# Nanobody mutations at a helix-and-loop site on a Chromatiales nucleotidyltransferase domain

This site asks a binder to cover small nonpolar side chains on helices while also accommodating charged residues and loop backbone, whose polar groups are costly to bury without a partner. The target is a nucleotidyltransferase domain-containing protein from Chromatiales, and the binder is a nanobody. All structures and binding outcomes here are predictions, with no affinity measurements behind them.

Target sequence: MKANRCAPPDLAALAAAVRPLAGRYAWRLVVLFGSVARDGRGRDLDLAVLPRVEPDLLEQGRWWSDLDALVPGIALDLLVLGPATSPLTRFEVMREGRCLFEDTVGLFDREQDRAFFLYADTQWIRDRMRELGHGRGQD

Starting nanobody: QVQLVESGGGLVQAGGSLRLSCAASGILLRLYTVAWYRQDPGKQRALVARIETDGSTDYDDSVKGRFTISRDNAKNTVHLQMNSLKPEDTAVYYCNALFTLVDREYWGQGTQVTVSS

Folding the sequences together gives this model.
């Protein structure tokens, strides 16, 4: 049988460990992304958080520290989703991401749809710019 | 610091029982697949029993029906109940904790089990 790289029980255990932190810090959404989410294994644990209130750097540091304490000795990358997060970055998080926590049923699905729409909309513009740039030496 | 400490080993007569304990500090064992391995001198460590995060278990054929692995998440411990011990169960037993999502694992220092005839 094929090996299951990211077994569902291990995700459920991580989600359960994350839930108290999400309540403490008023996180709306926590998403596992990156190679672990995509491939079932990786070197880093990549977590994205959509907060109710945008944190300053000290708060982000506290969030990182508390998440790191759940998985000591494992490289943890924390991405805080906010207004400055690019459409590409949102798309990469949501495309193959796995929801660990949502404060409202359906939030993850809505954020996936939003990320896909924003990326697809701007991709047309990026393709247009490449086409124009490709012809600049002749045109 | 992450530390796994085994206890409960010792000398026992064949047919007897021992209960090994693995206590963790610095990690939450509930996030880990936990296993017991045993090692004879000069050989590689061999899997004896494994317990997953959802409580499901797996055993080497040589110990099925005699050994039971269990998890106590509230106490952050895992145990191996070893019944009907045989001289061939003599080995150093190691606790192993594996965070499967990123292949991070920790090992205890081992505890000696000696079964005399």
């Amino acid at each position: 049988m094929k090996a299951n790289r990211c077994a569902p029980p291990d995700l459920a255990a991580l989600a359960a460990a994350v839930r108290p932190l999400a309540g403490r810090y008023a996180w709306r959404l926590v998403v596992l992304f990156g190679s672990v989410a995509r491939d079932g294994r990786g070197r880093d644990l990549d977590l994205a958080v959509l907060p109710r209130v945008e944190p300053d750097l000290l708060e982000q540091g506290r969030w990182w520290s508390d998440l790191d304490a759940l998985v000591p000795g494992i490289a943890l990358d924390l991405l805080v989703l906010g207004p400055a997060t690019s459409p590409l970055t949102r798309f990469e998080v949501m495309r193959e991401g796995r929801c660990l926590f949502e404060d409202t049923v359906g939030l993850f699905d809505r954020e996936q749809d939003r990320a896909f729409f924003l990326y697809a909309d701007t991709q047309w513009i990026r393709d247009r710019m490449r086409e124009l740039g490709h012809g600049r030496g002749q045109d | 610091q992450v530390q796994l400490v085994e206890s409960g080993g010792g000398l026992v007569q064949a047919g007897g029982s021992l209960r090994l304990s693995c206590a963790a500090s610095g990690i939450l064992l509930r996030l880990y697949t936990v296993a017991w391995y045993r090692q004879d001198p000069g050989k590689q460590r061999a899997l004896v029993a494994r317990i997953e995060t959802d409580g499901s278990t797996d055993y080497d054929d040589s110990v099925k029906g005699r050994f039971t692995i269990s998890r106590d998440n509230a106490k952050n411990t895992v145990h191996l109940q070893m019944n009907s011990l045989k001289p061939e169960d003599t080995a150093v037993y190691y606790c192993n904790a594996l965070f499967t999502l990123v292949d991070r694992e920790y090992w205890g220092q081992g505890t000696q089990v000696t079964v005399s005839s």

Numbering is sequential along each chain and follows no antibody scheme. All mutations are in the nanobody, and each variant is compared with the incumbent, the best design so far.

1. With p.Arg30Trp and p.Leu101Tyr, predicted affinity is much higher. In CDR1, Arg30 lay against target Ala17 alone, whereas Trp30 covers Ala13, Ala16 and Ala17, a flat helical patch that plausibly suits a broad ring. In CDR3, Tyr101 gives up target Cys6, gains Leu11 and hydrogen-bonds to the Asp10 backbone, keeping the Val36 contact and the backbone bond to Gly42. Their separate contributions are unknown, and both mutations carry forward.

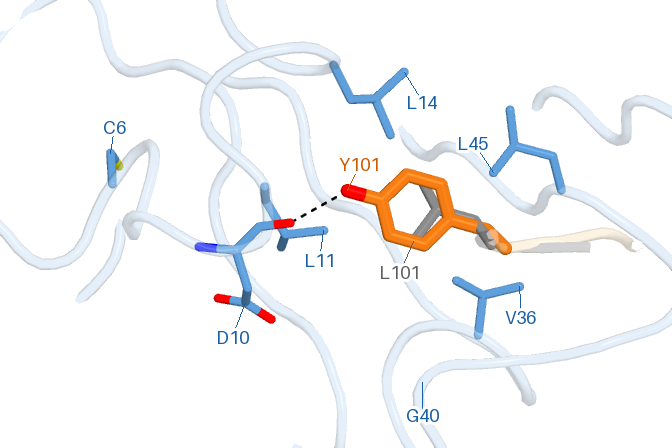
The p.Leu101Tyr site, with the old side chain gray, the new one orange, and target residues including Asp10, Leu11 and Val36 blue. Each close-up shows one of several predicted models, with close polar atoms joined by dashes; some don't hold up in repeat predictions, and the text doesn't count them.

2. The pair p.Gly26Ser and p.Val102Thr makes the modelled interaction much weaker. Gly26 grazed target Ala69 and Pro72, while Val102 rested on Arg43 and Ile74. No reliable pose emerges, and the old contacts do not explain why such modest changes cost so much.

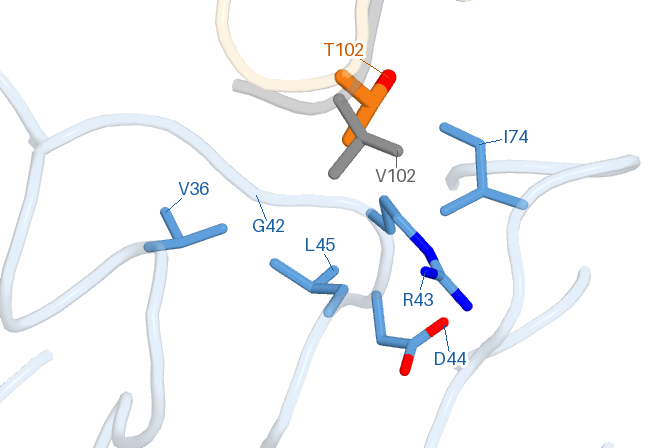
The p.Val102Thr site, overlaid on the incumbent's pose, near target Gly42, Arg43 and Ile74.

3. Together, p.Gly26Asn, p.Trp30Asp, p.Tyr32Arg and p.Tyr101His are expected to hurt badly, and the binder cannot be placed with confidence. Aspartate probably covers the target's alanine patch poorly, and the tyrosine hydrogen bonds from positions 32 and 101, to the backbones of target Leu70 and Asp10, are both at risk.

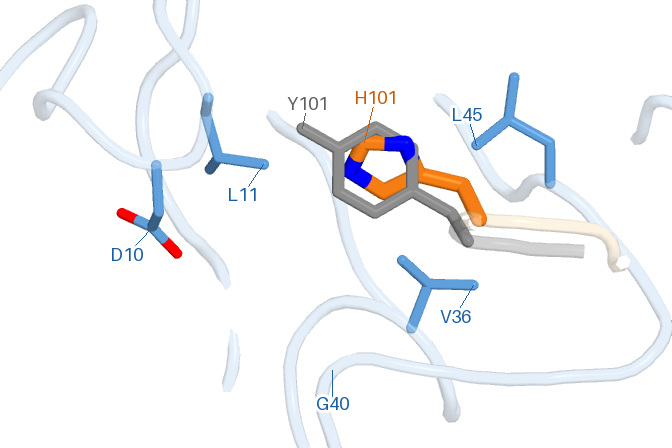
The p.Tyr101His site, overlaid on the incumbent's pose, near target Asp10, Leu11 and Val36.

4. Predicted affinity is far lower with p.Leu31Gly, p.Tyr32Phe, p.Phe99Glu and p.Tyr101Asn. Glycine removes the side chain that touched target Ala13, Leu14, Ala17 and Leu70, and glutamate puts a charge where Phe99 met Val71 and Ile74. Lost nonpolar packing is a likely cause, though no dependable pose confirms it.

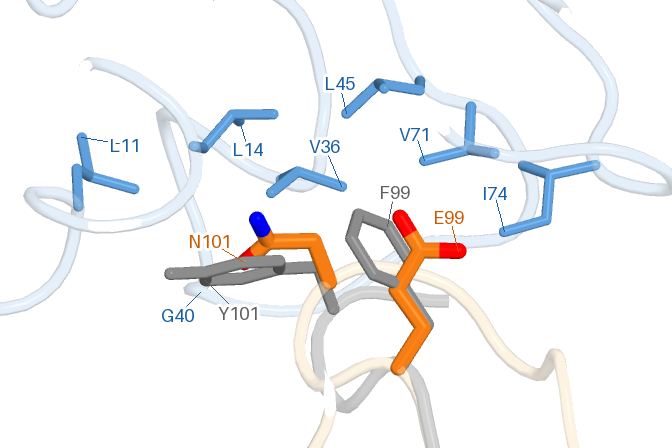
The p.Tyr101Asn and p.Phe99Glu sites, overlaid on the incumbent's pose, near target Leu11, Val36, Val71 and Ile74.

5. Combining p.Ile27Met, p.Tyr32Leu, p.Asp103Leu and p.Tyr106Leu greatly weakens the modelled interaction and leaves the pose uncertain. Leucine side chains cannot reproduce the hydrogen bonds from Tyr32 and Tyr106 to the backbones of target Leu70 and Pro72, which may account for the loss.

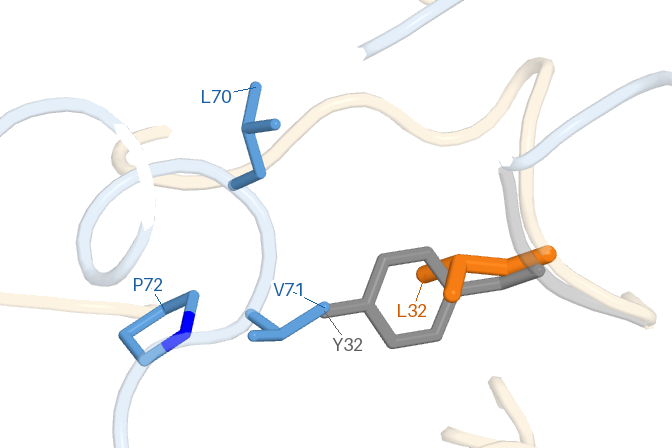
The p.Tyr32Leu site, overlaid on the incumbent's pose, near target Leu70, Val71 and Pro72.

6. For p.Leu28Pro, p.Val102Thr and p.Asp103Leu, predicted affinity is much lower. Leu28 and Asp103 only brushed target Leu70 and Arg41, respectively. Thr102 recurs from variant 2, but with no trustworthy pose the cause remains open.

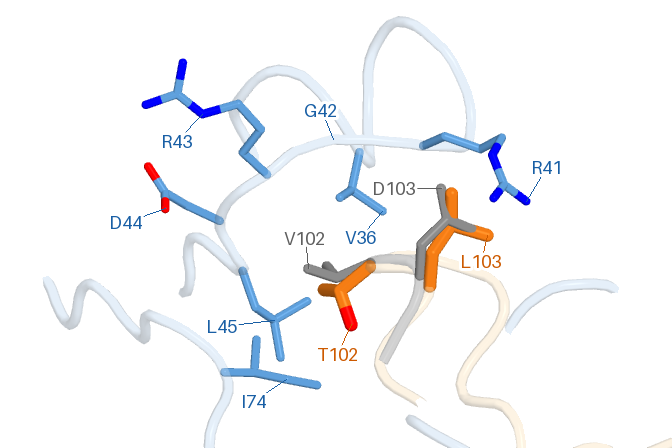
The p.Val102Thr and p.Asp103Leu sites, overlaid on the incumbent's pose, near target Arg41, Arg43 and Ile74.

7. The set p.Leu28Pro, p.Asp103Leu and p.Arg104Phe is expected to help. Pro28 and Leu103 turn glancing contacts into packing against target Leu70 and Arg41, the leucine perhaps using the arginine's hydrocarbon stem. Phe104 keeps the Ile74 contact of Arg104 and adds Gly73, whose lack of a side chain may let a ring lie close. All three carry forward; the contrast with variant 6 points to position 102, position 104 or both.

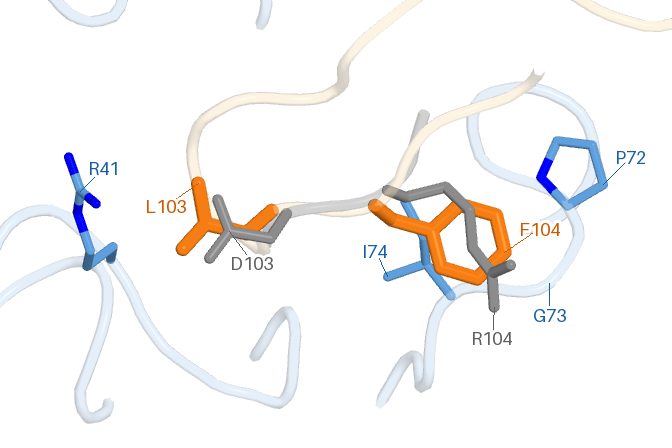
The p.Arg104Phe and p.Asp103Leu sites near target Arg41, Gly73 and Ile74.

8. With p.Tyr32Ile, p.Phe99Leu and p.Leu103Lys, the modelled interaction gets far weaker and no pose is convincing. The Tyr32 hydroxyl is gone, leucine may underfill the space Phe99 occupied among target Leu45, Val71 and Ile74, and lysine brings a like charge toward target Arg41.

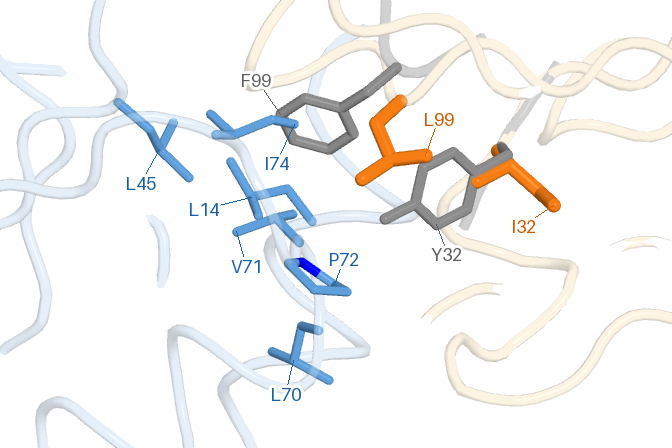
The p.Phe99Leu and p.Tyr32Ile sites, overlaid on the incumbent's pose, near target Leu45, Leu70, Val71 and Ile74.

9. Introducing p.Tyr32Val and p.Leu103Phe lowers predicted affinity sharply. Valine's side chain cannot bond to the target Leu70 backbone, and a ring replaces the leucine lying on Arg41. The placement is too uncertain to separate the two effects.

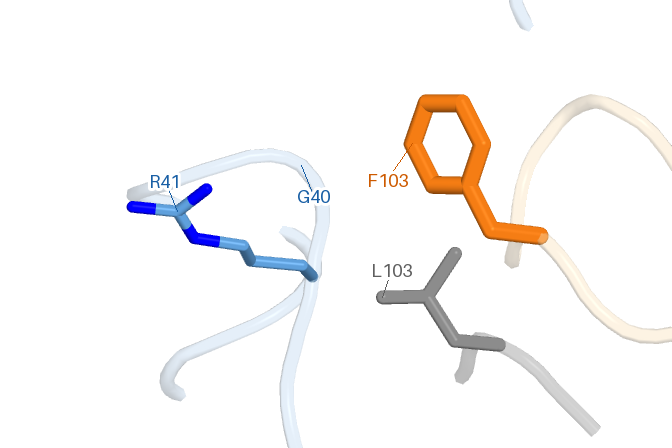
The p.Leu103Phe site near target Gly40 and Arg41.

10. A large loss in predicted affinity follows p.Trp30Met, p.Tyr32Trp, p.Val102Trp and p.Tyr106Arg. The ring covering the target's alanines and two backbone-bonding tyrosines go at once, and tryptophan may crowd the space beside target Arg43 and Ile74. The complex has no reliable geometry.

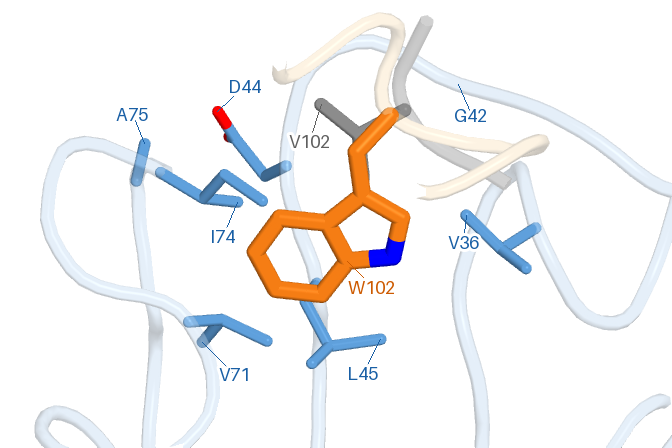
The p.Val102Trp site, overlaid on the incumbent's pose, near target Val36, Gly42 and Ile74.

11. The mutations p.Ile27Thr, p.Tyr32Val and p.Thr53Ser are expected to hurt greatly, and the pose is unresolved. Positions 27 and 53 (CDR2) shed nonpolar surface that met target Pro72 and Ala13, while position 32 again loses its hydroxyl. Any of these could contribute.

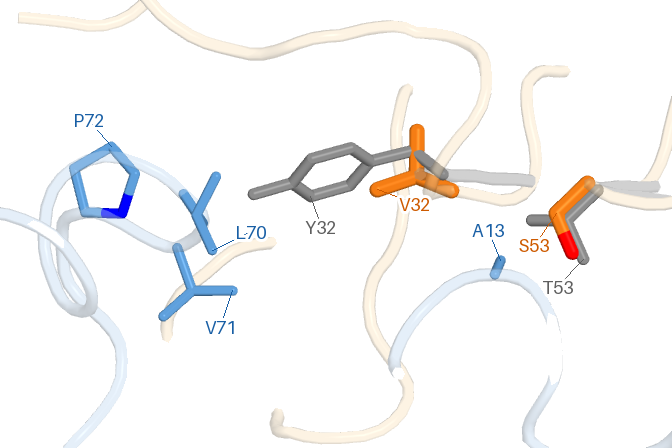
The p.Thr53Ser and p.Tyr32Val sites, overlaid on the incumbent's pose, near target Ala13, Leu70 and Pro72.

12. Under p.Phe99Tyr, p.Val102Leu, p.Phe104Tyr and p.Tyr106Phe, the modelled interaction is much weaker, with no credible pose. These conservative changes surround target Ile74. They add a hydroxyl to the ring in a nonpolar setting at position 99 and remove the one that presumably bonded to target Pro72, so hydroxyl placement may matter.

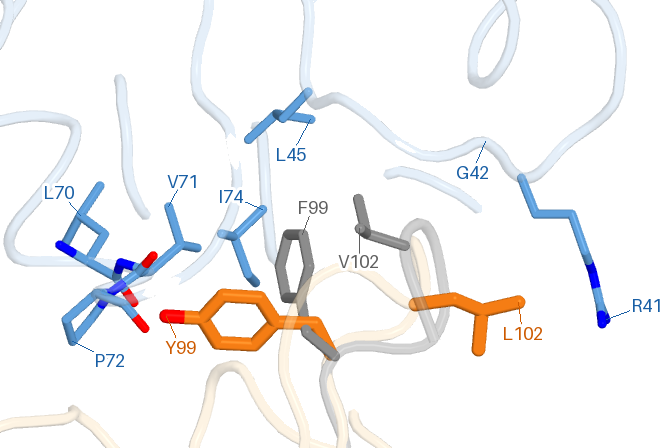
The p.Val102Leu and p.Phe99Tyr sites, overlaid on the incumbent's pose, near target Gly42, Leu45, Val71 and Ile74.

13. Pairing p.Tyr32Ile with p.Phe99Met gives far lower predicted affinity and no secure placement. Flexible methionine may fit target Leu45, Val71 and Ile74 less well than a ring, but losing the bond to Leu70, as in variant 8, could be enough.

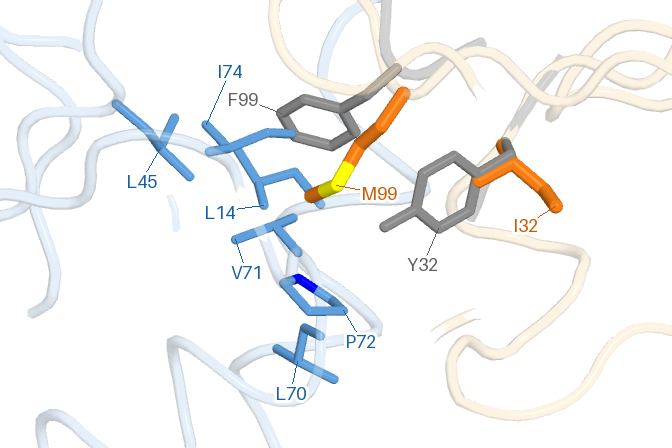
The p.Phe99Met and p.Tyr32Ile sites, overlaid on the incumbent's pose, near target Leu45, Leu70, Val71 and Ile74.

14. Together, p.Pro28Asp, p.Thr53Tyr, p.Thr100Leu and p.Phe104Leu weaken the modelled interaction severely. Thr100 had no stable contact, but a charge now replaces the proline on target Leu70, a bulky ring replaces the threonine on Ala13, and the ring over Gly73 is gone. Without a firm pose, these are only candidate causes.

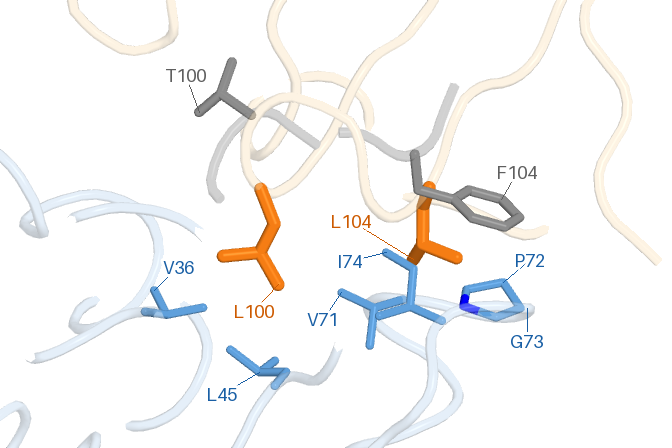
The p.Phe104Leu and p.Thr100Leu sites, overlaid on the incumbent's pose, near target Val36, Gly73 and Ile74.

15. Predicted affinity falls steeply with p.Gly26Lys, p.Tyr32His, p.Leu103Val and p.Tyr106Arg, and the binding mode is unclear. Histidine and arginine can donate hydrogen bonds, but probably not with the geometry the tyrosines offered to target Leu70 and Pro72. Valine also has less reach toward target Arg41.

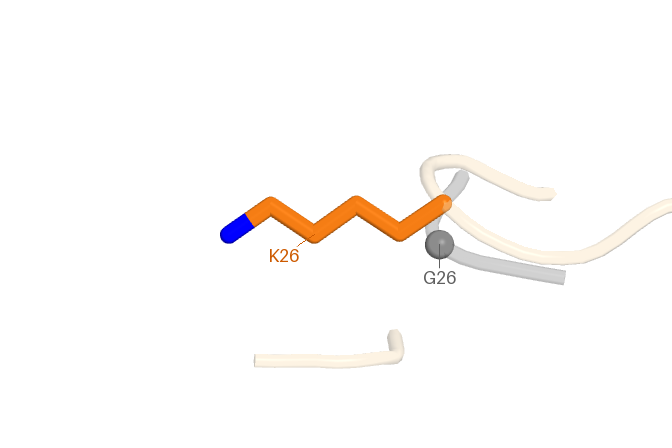
The p.Gly26Lys site, overlaid on the incumbent's pose, with no target residue near enough to draw.

16. With p.Gly26Ser, p.Asp58Asn, p.Tyr101Leu and p.Val102Thr, the modelled interaction gets stronger. Ser26 only grazes target Ala69, and position 58 still makes no lasting contact. Leu101 trades the tyrosine's hydrogen bond for packing on target Asp10, keeping Leu11, Val36 and the Gly42 backbone bond, while Thr102 adds packing on Gly42. Elsewhere, binder Thr53 and Thr100 gain hydrogen bonds to target Asp10, and binder Asp54 meets Pro9, suggesting better seating on that helix. All four mutations carry forward. Two of them made up variant 2, so their effect appears to depend on the surrounding sequence.

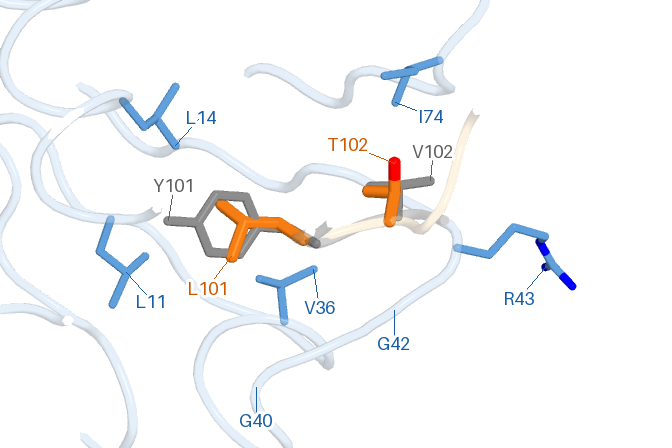
The p.Tyr101Leu and p.Val102Thr sites near target Leu11, Val36, Gly42 and Ile74.

17. The combination p.Ile27Ala, p.Tyr32Trp, p.Leu101Ile and p.Thr102Ile is expected to hurt substantially. Ala27 still touches target Pro72, but Trp32 rests on Ile74 and loses the Leu70 bond. Ile101 meets target Leu11 and Leu14 without the Gly42 backbone bond, and Ile102 leaves Gly42 and Arg43 for Val36, keeping Ile74. Both threonine bonds to target Asp10 and the Pro9 contact disappear, suggesting that new nonpolar contacts do not offset the lost hydrogen bonds.

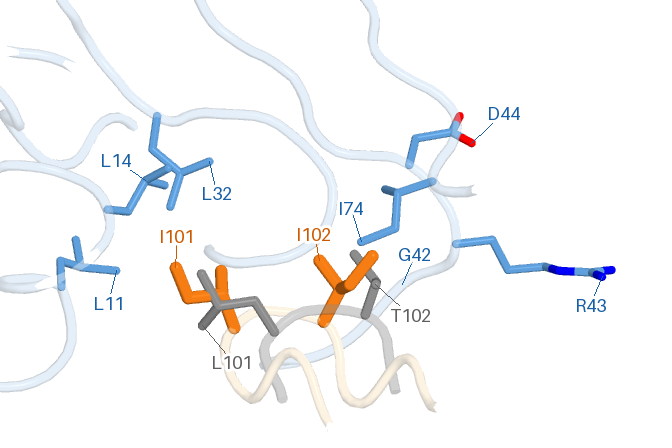
The p.Leu101Ile and p.Thr102Ile sites near target Leu11, Leu14, Gly42 and Ile74.

18. For p.Thr53Val and p.Leu101Phe, predicted affinity is lower. Valine matches threonine's shape but lacks the hydroxyl that can bond to target Asp10, and it only skims Ala13. Phe101 keeps target Leu11, Val36 and the Gly42 bond but loses Asp10. Binder Leu31, Thr100 and Thr102 also lose packing on target Leu70, Asp10 and Arg43, respectively, consistent with a looser fit.

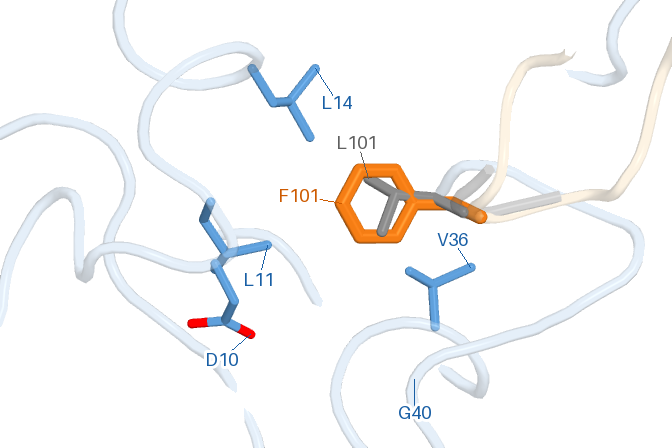
The p.Leu101Phe site near target Asp10, Leu11 and Val36.

Variant 16 is the best design overall, with a confidently modelled interface and much higher predicted affinity than the start. It carries p.Gly26Ser, p.Leu28Pro, p.Arg30Trp, p.Asp58Asn, p.Val102Thr, p.Asp103Leu and p.Arg104Phe, with position 101 back at leucine.

Final nanobody: QVQLVESGGGLVQAGGSLRLSCAASSIPLWLYTVAWYRQDPGKQRALVARIETDGSTNYDDSVKGRFTISRDNAKNTVHLQMNSLKPEDTAVYYCNALFTLTLFEYWGQGTQVTVSS

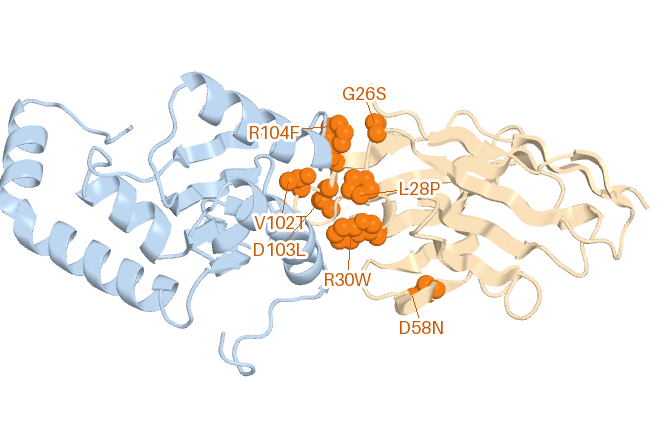
The final complex, with the target pale blue, the binder pale orange and side chains that differ from the start as orange spheres.

Although no mutation is tested alone, the predictions favor nonpolar coverage secured by specific hydrogen bonds. Binder Trp30 and Leu31 cover the target's alanine-rich helix, Pro28 meets Leu70, and Phe99 and Phe104 flank Ile74. Binder position 101 favors leucine, or tyrosine in an earlier background, packed on target Leu11 and Val36 with its backbone bonded to Gly42. A small valine or threonine suits position 102, depending on context, and Leu103 lies against target Arg41. The favored polar partners are binder Thr53 and Thr100 for target Asp10, and binder Tyr32 and Tyr106 for the target's Leu70 and Pro72 backbone.

The predictions argue against replacing Tyr32, Phe99 or Tyr106, since every variant that does so fares much worse. They also disfavor, less directly, charges on the nonpolar patches and extra hydrophobic bulk that comes at the expense of the bonds to target Asp10 and Gly42.